Mutational analysis of a minibinder against Veillonella peptide deformylase

Target sequence: MAVLDIVKAGHPVLKKVAEPVDFVNKKLRQLLDDMAETMRVADGCGLAAPQVNVSQRIIVVDDGTGLQEFINPEIVKADGEQVGVEGCLSVPGYFGDVKRYQDIEVHYIDRHNKKKKLKAEGFLARIIQHEIDHLNGILFIEKVETAYKLKDENAVAMAEAEIVKEPAQA

Starting binder, 84 residues: MNLIKRVLKDKKFYVESHEKLHKAKTNEDYVKFLEEFIEELKKIAKSPEDEKTIKKLEKMLEKMKKGKEPKKEIGLKGILALVR

The two are predicted to dock like this:
Amino acid sequence: MAVLDIVKAGHPVLKKVAEPVDFVNKKLRQLLDDMAETMRVADGCGLAAPQVNVSQRIIVVDDGTGLQEFINPEIVKADGEQVGVEGCLSVPGYFGDVKRYQDIEVHYIDRHNKKKKLKAEGFLARIIQHEIDHLNGILFIEKVETAYKLKDENAVAMAEAEIVKEPAQA
Amino acid sequence: MNLIKRVLKDKKFYVESHEKLHKAKTNEDYVKFLEEFIEELKKIAKSPEDEKTIKKLEKMLEKMKKGKEPKKEIGLKGILALVR
Repeated sequence: MAVLDIVKAGHPVLKKVAEPVDFVNKKLRQLLDDMAETMRVADGCGLAAPQVNVSQRIIVVDDGTGLQEFINPEIVKADGEQVGVEGCLSVPGYFGDVKRYQDIEVHYIDRHNKKKKLKAEGFLARIIQHEIDHLNGILFIEKVETAYKLKDENAVAMAEAEIVKEPAQA
Repeated sequence: MNLIKRVLKDKKFYVESHEKLHKAKTNEDYVKFLEEFIEELKKIAKSPEDEKTIKKLEKMLEKMKKGKEPKKEIGLKGILALVR
């Protein structure tokens, strides 16, 4: 397993609509393993393949209950709403509130080419929606009303943050 | 590694904290969140730097209890942004 480089906002791959996967082969299972390790080392709860410079519809998620892998994920039902704080490994130091669906049903393919369905709610639903946005070239910062930036790593005691004045429209 | 980052490496605790903060609506909810968060930090604190962090959060808590910092919601959300 390798730790991959995580691309940052401004990189054109993050604006692309990622391509569907036709078949999960040995090389793609290796990518899944590398993505999971990359997410773990970075202390992330989710990672999408565009964030590691691969424009394919692949995401990995870990909400504290274990690794979950989604190939060609598609939200087929969505209901309710929630507002909560998000950050992103591709937009380091920034955070803001994002509105998401509370309940979703996701259809996807697993690493063994099996069709799967998942009903997710709450935080897991939030992560999945966040990662699917990456597959569509959408960053969470585009969905916040207000973006905040941590002042530095040493501001941890108060998590001191400032409103990003006049953030440039992407 | 700072104390807050260490406690949030427990992803289950991180997710629970995220959900608690998401549900908070009143100043009392935010006060309770920070009280419980500080208690978890105390369980793993072991250095003078860790104690300094706790002291700073306790000062923030006192201001929130007095109604002086209703905007500390942003700071609490920033705490969760340290681990993504």

The target is peptide deformylase from Veillonella. In the starting complex, binder helix 2 lies against target F123, the loops at D43–C45 and D62–G64, and the strand at V83–V85. Binder helix 5 covers target V85, F95, D97 and Y148, helix 4 meets the target near M158, and the binder's tail reaches target D43 and C45. All structures and binding outcomes here are computer predictions, not measurements. Each trial mutates the incumbent, the best design so far. Mutations always refer to the binder, and those made together share one outcome.

The first trial is N2D+I74V. N2 grazes target E153, while I74 in helix 5 rests on target F95 and Y148. The variant performs on a par with the incumbent in silico and is not kept. D2 finds no lasting partner, and V74 retains both aromatic contacts, suggesting that a slightly smaller branched side chain suffices there.

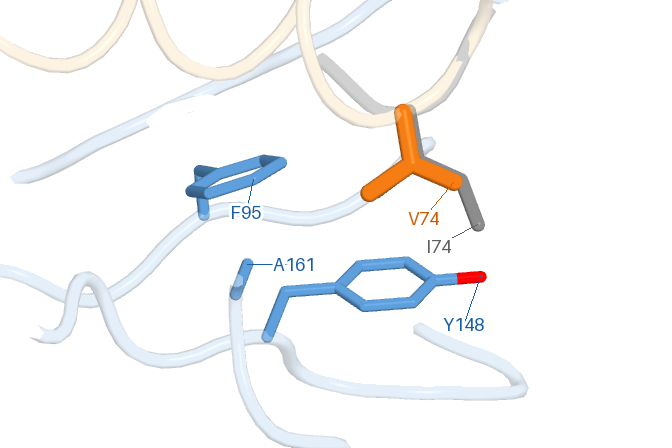
I74V beside target F95, Y148 and A161, with the old side chain gray, the new one orange and target residues blue. In every panel, a dashed line is a polar contact in that particular model; only those that persist from model to model count as bonds in the text.

In I4L+K56L, both original residues sit at the margin, I4 brushing target V156 and A157, and K56 brushing target M158. This pair underperforms severely in silico. No reliable binding mode is predicted, and such faint original contacts do not explain why.

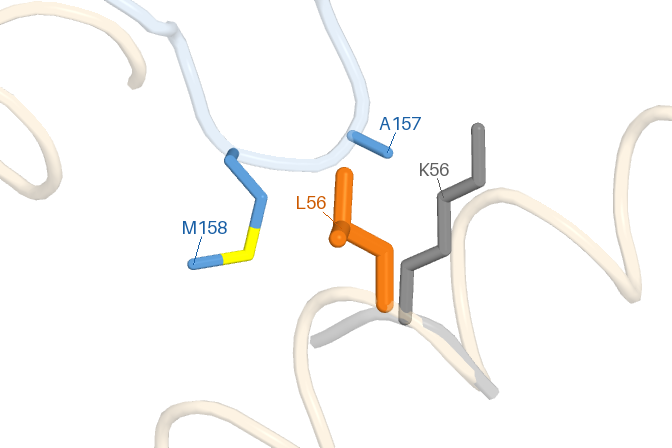
K56L, overlaid on the earlier design's pose, near target A157 and M158.

K56A+G78A changes the same lysine together with a helix 5 glycine that lies just within reach of target F95 and L150. The mutations are expected to enhance affinity, and the variant becomes the incumbent. A56 has no regular partner, but A78 now presses on target F95. Its methyl group may fill a small gap, and alanine generally stabilizes helices better than glycine, although either mutation could be responsible.

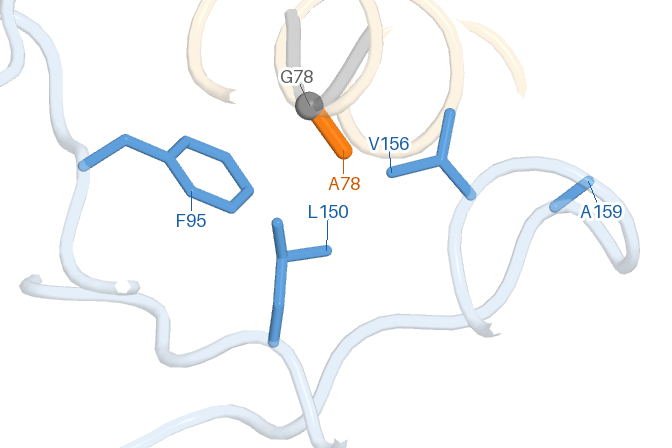
G78A among target F95, L150, V156 and A159.

V15L+I79L alters V15, which lies against target D63 and F123, and I79, which has no consistent target contact. A large reduction in affinity is expected. The variant has no dependable placement; leucine may be too long for position 15, or the mutation at 79 may disturb the binder's own packing.

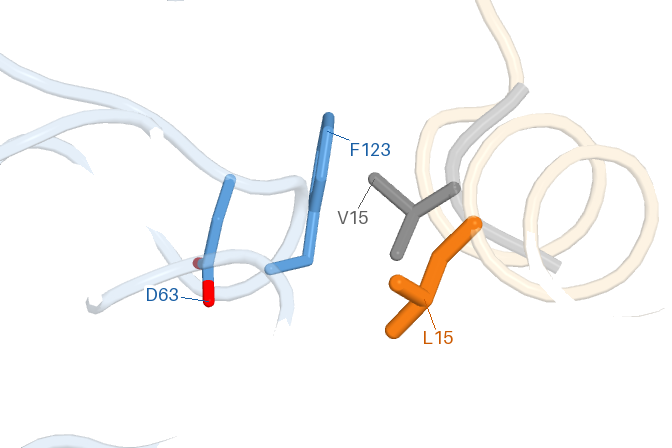
V15L with target D63 and F123.

The next trial, I4V+V83K, involves I4, now without a steady partner, and the binder's tail residue V83, which touches target D43. Predicted affinity is essentially unchanged, so the incumbent stays. V4 reaches target V156, whereas K83 only skims target D43 and G44. Placing a positive charge near that aspartate yields no salt bridge.

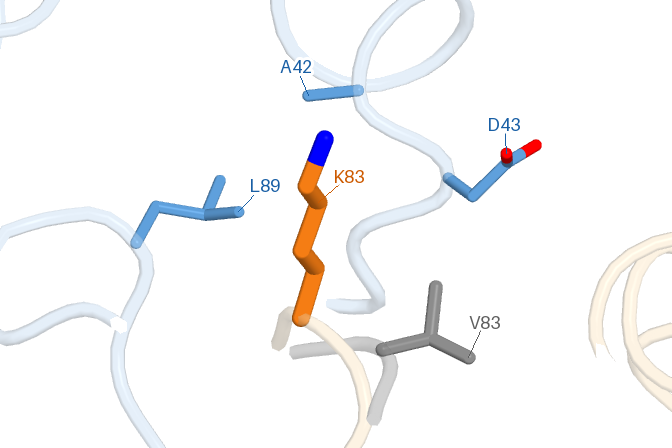
V83K near target A42, D43 and L89.

K5T+R84T replaces a lysine that forms a salt bridge with target E153 and a terminal arginine that lies on target G87. The variant underperforms in silico. T84 hydrogen bonds to the backbone of target G87, but T5 loses touch with the target, and binder L80 and L82 give up contacts too. The new bond apparently cannot offset these losses.

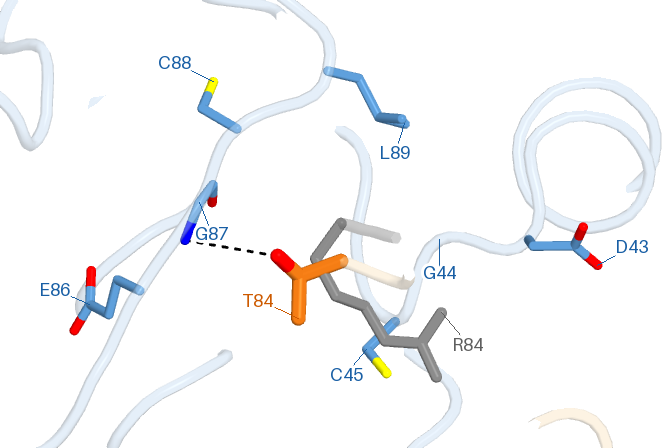
R84T beside target D43–C45 and E86–L89.

N2L+A78L+L80S changes N2, at the edge of target E153, along with A78 and L80, which contact target F95 and V85 respectively. Together they are expected to reduce affinity sharply. No convincing complex emerges. Leucine may overfill the space that accommodates alanine at 78, while serine would remove nonpolar cover from target V85.

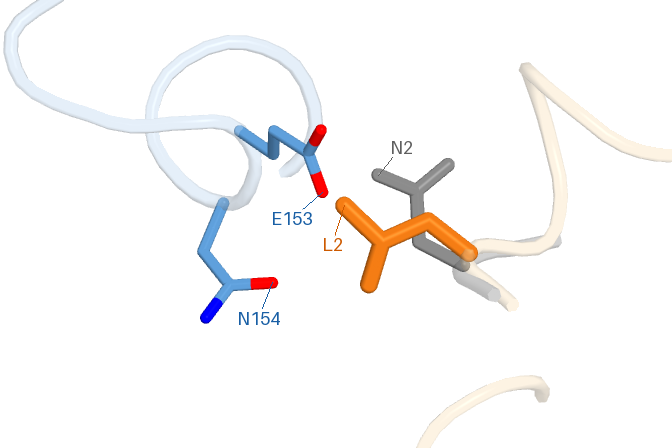
N2L, superimposed on the earlier design's pose, near target E153 and N154.

M1Y+K77W+R84Y introduces three aromatic residues. Beforehand, M1 grazes target D43, R84 contacts target G87, and K77 stretches across target V85 and F95 to form a salt bridge with D97. In silico, the variant underperforms by a wide margin. Its position on the target is uncertain, but tryptophan cannot preserve the charge pair, and the bulky rings may be hard to accommodate.

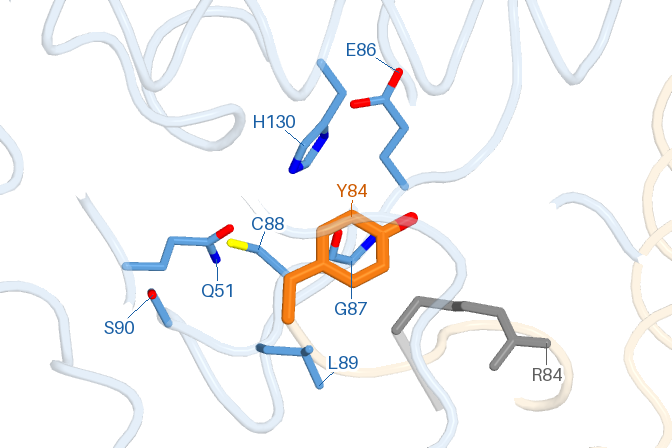
R84Y, overlaid on the earlier design's pose, among target Q51, E86–S90 and H130.

In K11F+H22W+L57A, K11 initially contacts target D62 and hydrogen bonds to the target's G44 backbone. H22 touches target Q82 and bonds to the target's V83 backbone, and L57 brushes target V156. Affinity is expected to fall steeply. The prediction settles on no trustworthy arrangement. Phenylalanine cannot donate the lysine's hydrogen bond, and tryptophan may crowd the target strand.

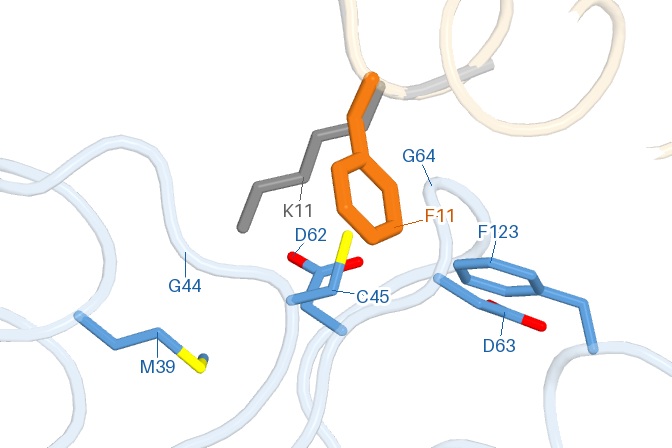
K11F, laid over the earlier design's pose, with target G44, C45, D62–G64 and F123.

H22N+V83M+R84M changes that same histidine and the binder's two terminal residues, V83 against target D43 and R84 against target G87. The variant outperforms the incumbent in silico and replaces it. N22 contacts target G84 and hydrogen bonds to the backbone of target V85, while M83 stays on target D43. The broadest change is at M84, which touches target E86, G87, F123, R126 and I127. A flexible, uncharged side chain plausibly suits this partly hydrophobic pocket better than arginine, which would be repelled by target R126. Its contribution is not isolated, however.

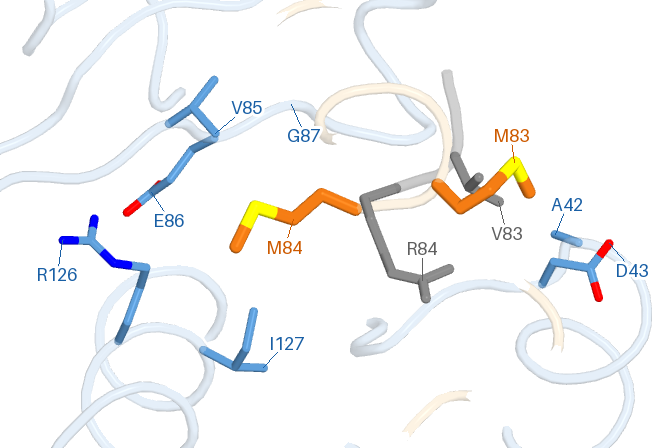
R84M and V83M with target A42, D43, V85–G87, R126 and I127.

H18I+L57Y follows. H18 contacts target V85 and F123 and hydrogen bonds to the V85 backbone, while L57 now leans on target M158. These mutations are expected to reduce affinity. Y57 gains a bond to the target's V156 backbone and contacts with A157 and A159, but I18 keeps only target F123, and binder Y14 loses that ring. Polar anchoring at 18 may matter more than extra contact at the periphery.

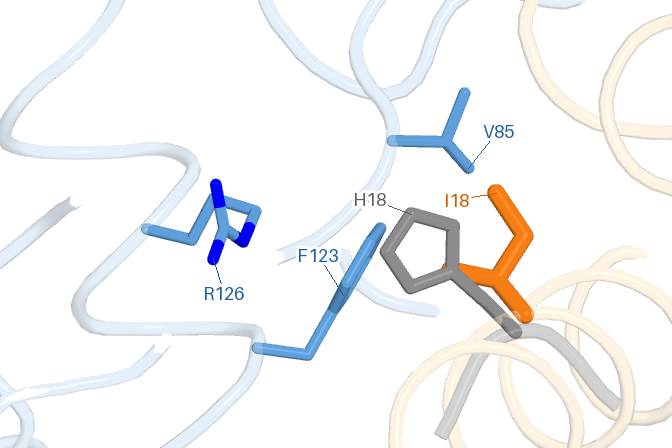
H18I beside target V85, F123 and R126.

V15E+K77L+L80V affects V15 on target D63 and F123, K77 on target V85 and D97, and L80, now only lightly touching target V85. The combination underperforms heavily in silico. No credible docking is obtained. Electrostatics offers a possible reason, since E15 would face the negative target D63 and L77 cannot form the salt bridge to target D97.

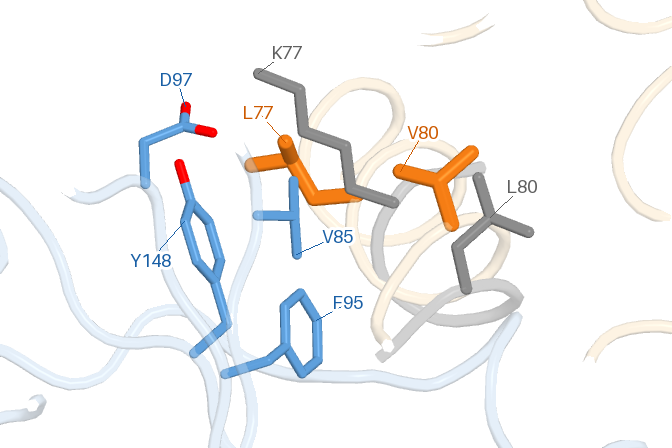
K77L and L80V near target V85, F95, D97 and Y148.

N22E+A56S replaces the asparagine bonded to the target's V85 backbone and an alanine that grazes target V156. The expected result is a large drop in affinity. E22 still touches target G84 but loses the hydrogen bond, S56 has no stable contact, and binder M84 loses target I127. Unlike asparagine and histidine, charged glutamate cannot donate a hydrogen bond, which may account for part of the decline.

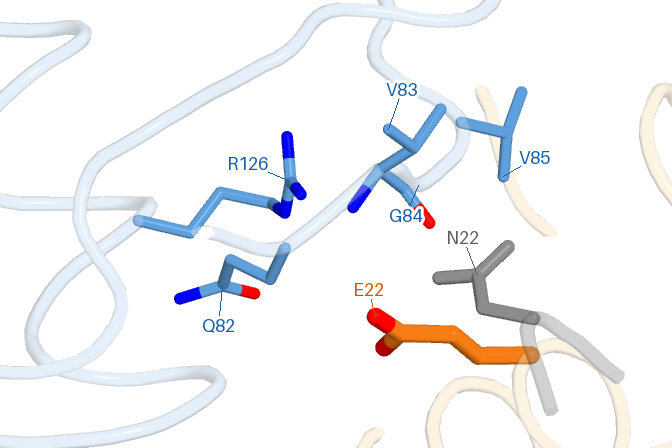
N22E with target Q82–V85 and R126.

For I4D+I74M, the incumbent has I4 against target A155 and M158, and I74 against target F95 and Y148. This variant strongly underperforms in silico. M74 retains both rings, but D4 disengages. Despite new contacts at binder L82, the salt bridge from binder K9 to target D43 disappears, as does the contact of binder Y14 with target F123. A charge at the formerly nonpolar position 4 may unsettle helix 1, though methionine could also contribute.

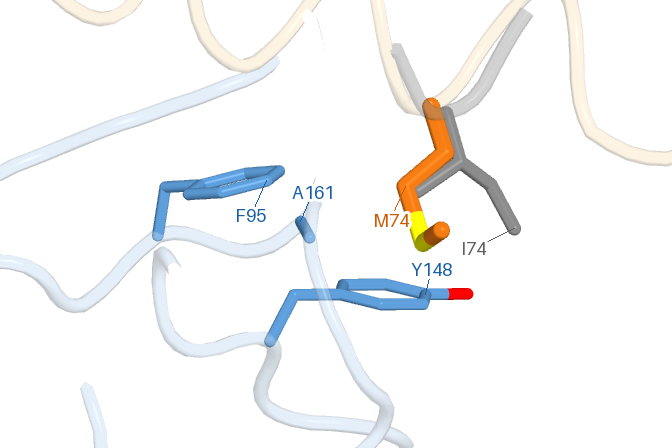
I74M beside target F95, Y148 and A161.

K9R+L82Q changes the lysine paired with target D43 and a tail leucine that brushes target L150. An enhancement in affinity is expected, making this variant the incumbent. R9 preserves the salt bridge and also packs against target D43, while Q82 remains marginal to target L150. The broad guanidinium group may engage the aspartate better, and glutamine may suit a position with little hydrophobic contact.

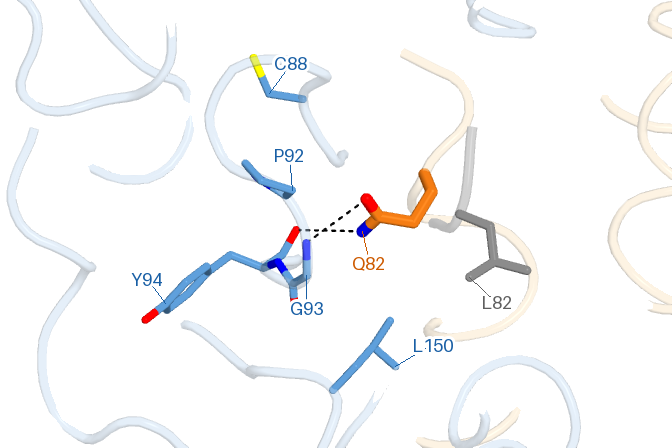
L82Q near target C88, P92–Y94 and L150.

In K77Y+M83H, K77 starts across target V85 and F95 with its salt bridge to D97. M83 touches target D43 and makes a backbone hydrogen bond with target C45. The variant underperforms the incumbent in silico. Y77 keeps all three neighbors, but its salt bridge gives way to a hydrogen bond. H83 retains the methionine's interactions and adds a bond to the target's D43 backbone. With so much preserved, the missing charge pair is a plausible cause.

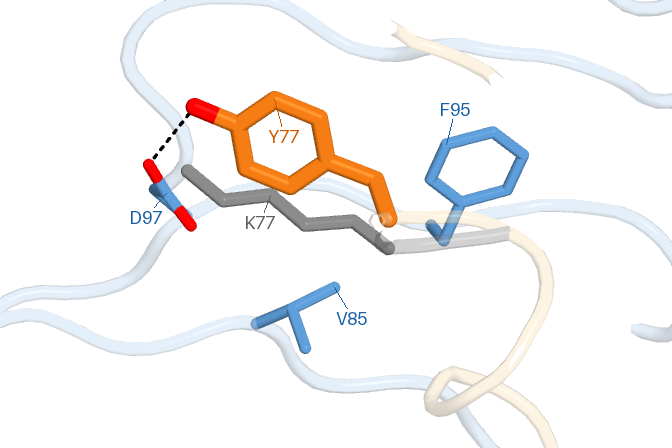
K77Y against target V85, F95 and D97.

K5E+V15E places acids at K5, now only loosely near target E153, and V15, which rests on target D63 and F123. Expected affinity is greatly reduced. No well-defined complex is predicted, consistent with repulsion, as each glutamate would approach a target carboxylate.

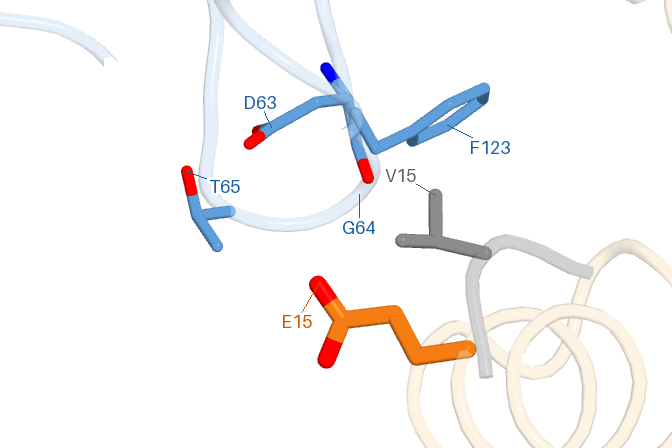
V15E with target D63–T65 and F123.

K12V+T53S+Q82L alters K12, which contacts target G64, and T53 and Q82, which skim target A157 and L150 respectively. The variant underperforms markedly in silico and is set aside. V12 keeps target G64, S53 has no persistent contact, L82 grazes target L89, and binder K11 loses target D62. That loss may contribute, but these modest changes do not explain so large a decline.

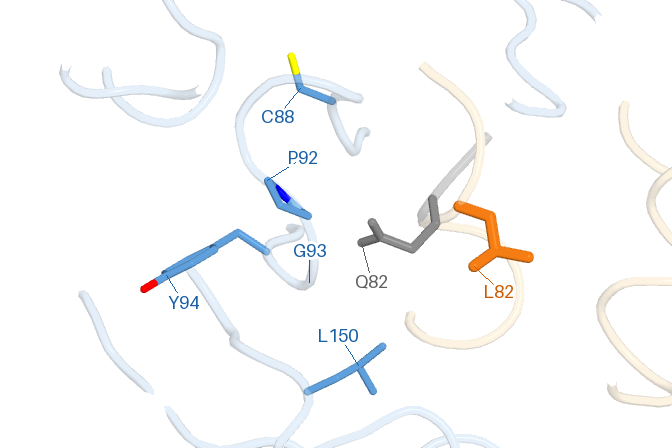
Q82L near target C88, P92–Y94 and L150.

The best design overall carries K9R+H22N+K56A+G78A+L82Q+V83M+R84M. It far outperforms the starting binder in silico, and its interface is predicted with confidence.

Final binder sequence: MNLIKRVLRDKKFYVESHEKLNKAKTNEDYVKFLEEFIEELKKIAKSPEDEKTIKALEKMLEKMKKGKEPKKEIGLKAILAQMM

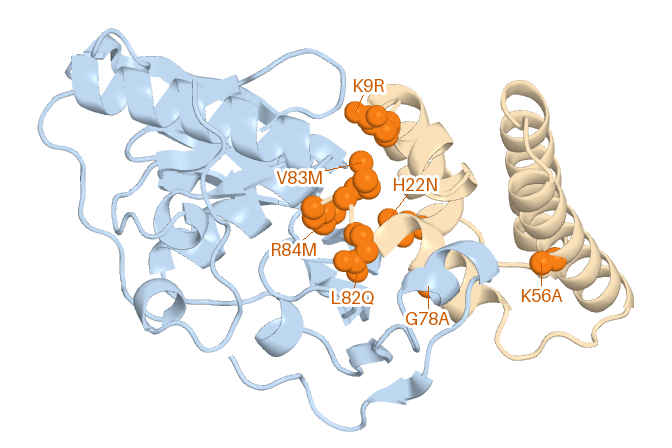
The final complex, with the target pale blue, the binder pale orange and side chains differing from the start as orange spheres.

The predictions favor positive binder residues opposite the target's aspartates: R9 at D43, K11 at D62 and K77 at D97. Along the target's G84–V85 strand, they favor hydrogen-bonding side chains of moderate size, namely binder H18 and N22. Target F123 is covered by binder Y14 and the compact V15, while the target's F95 and Y148 patch suits isoleucine or valine at binder position 74 and alanines at 78 and 81. In the binder's tail, the preferred combination is polar Q82, M83 against target D43, and flexible, nonpolar M84 reaching toward target I127.

Because every trial combines mutations, these individual preferences remain inferences. With that caution, the predictions argue against acids at binder positions 4, 5, 15 and 22, large aromatics at 11, 22, 77 and 84, leucine at 15 and 78, and any mutation that gives up the charge pair with target D97.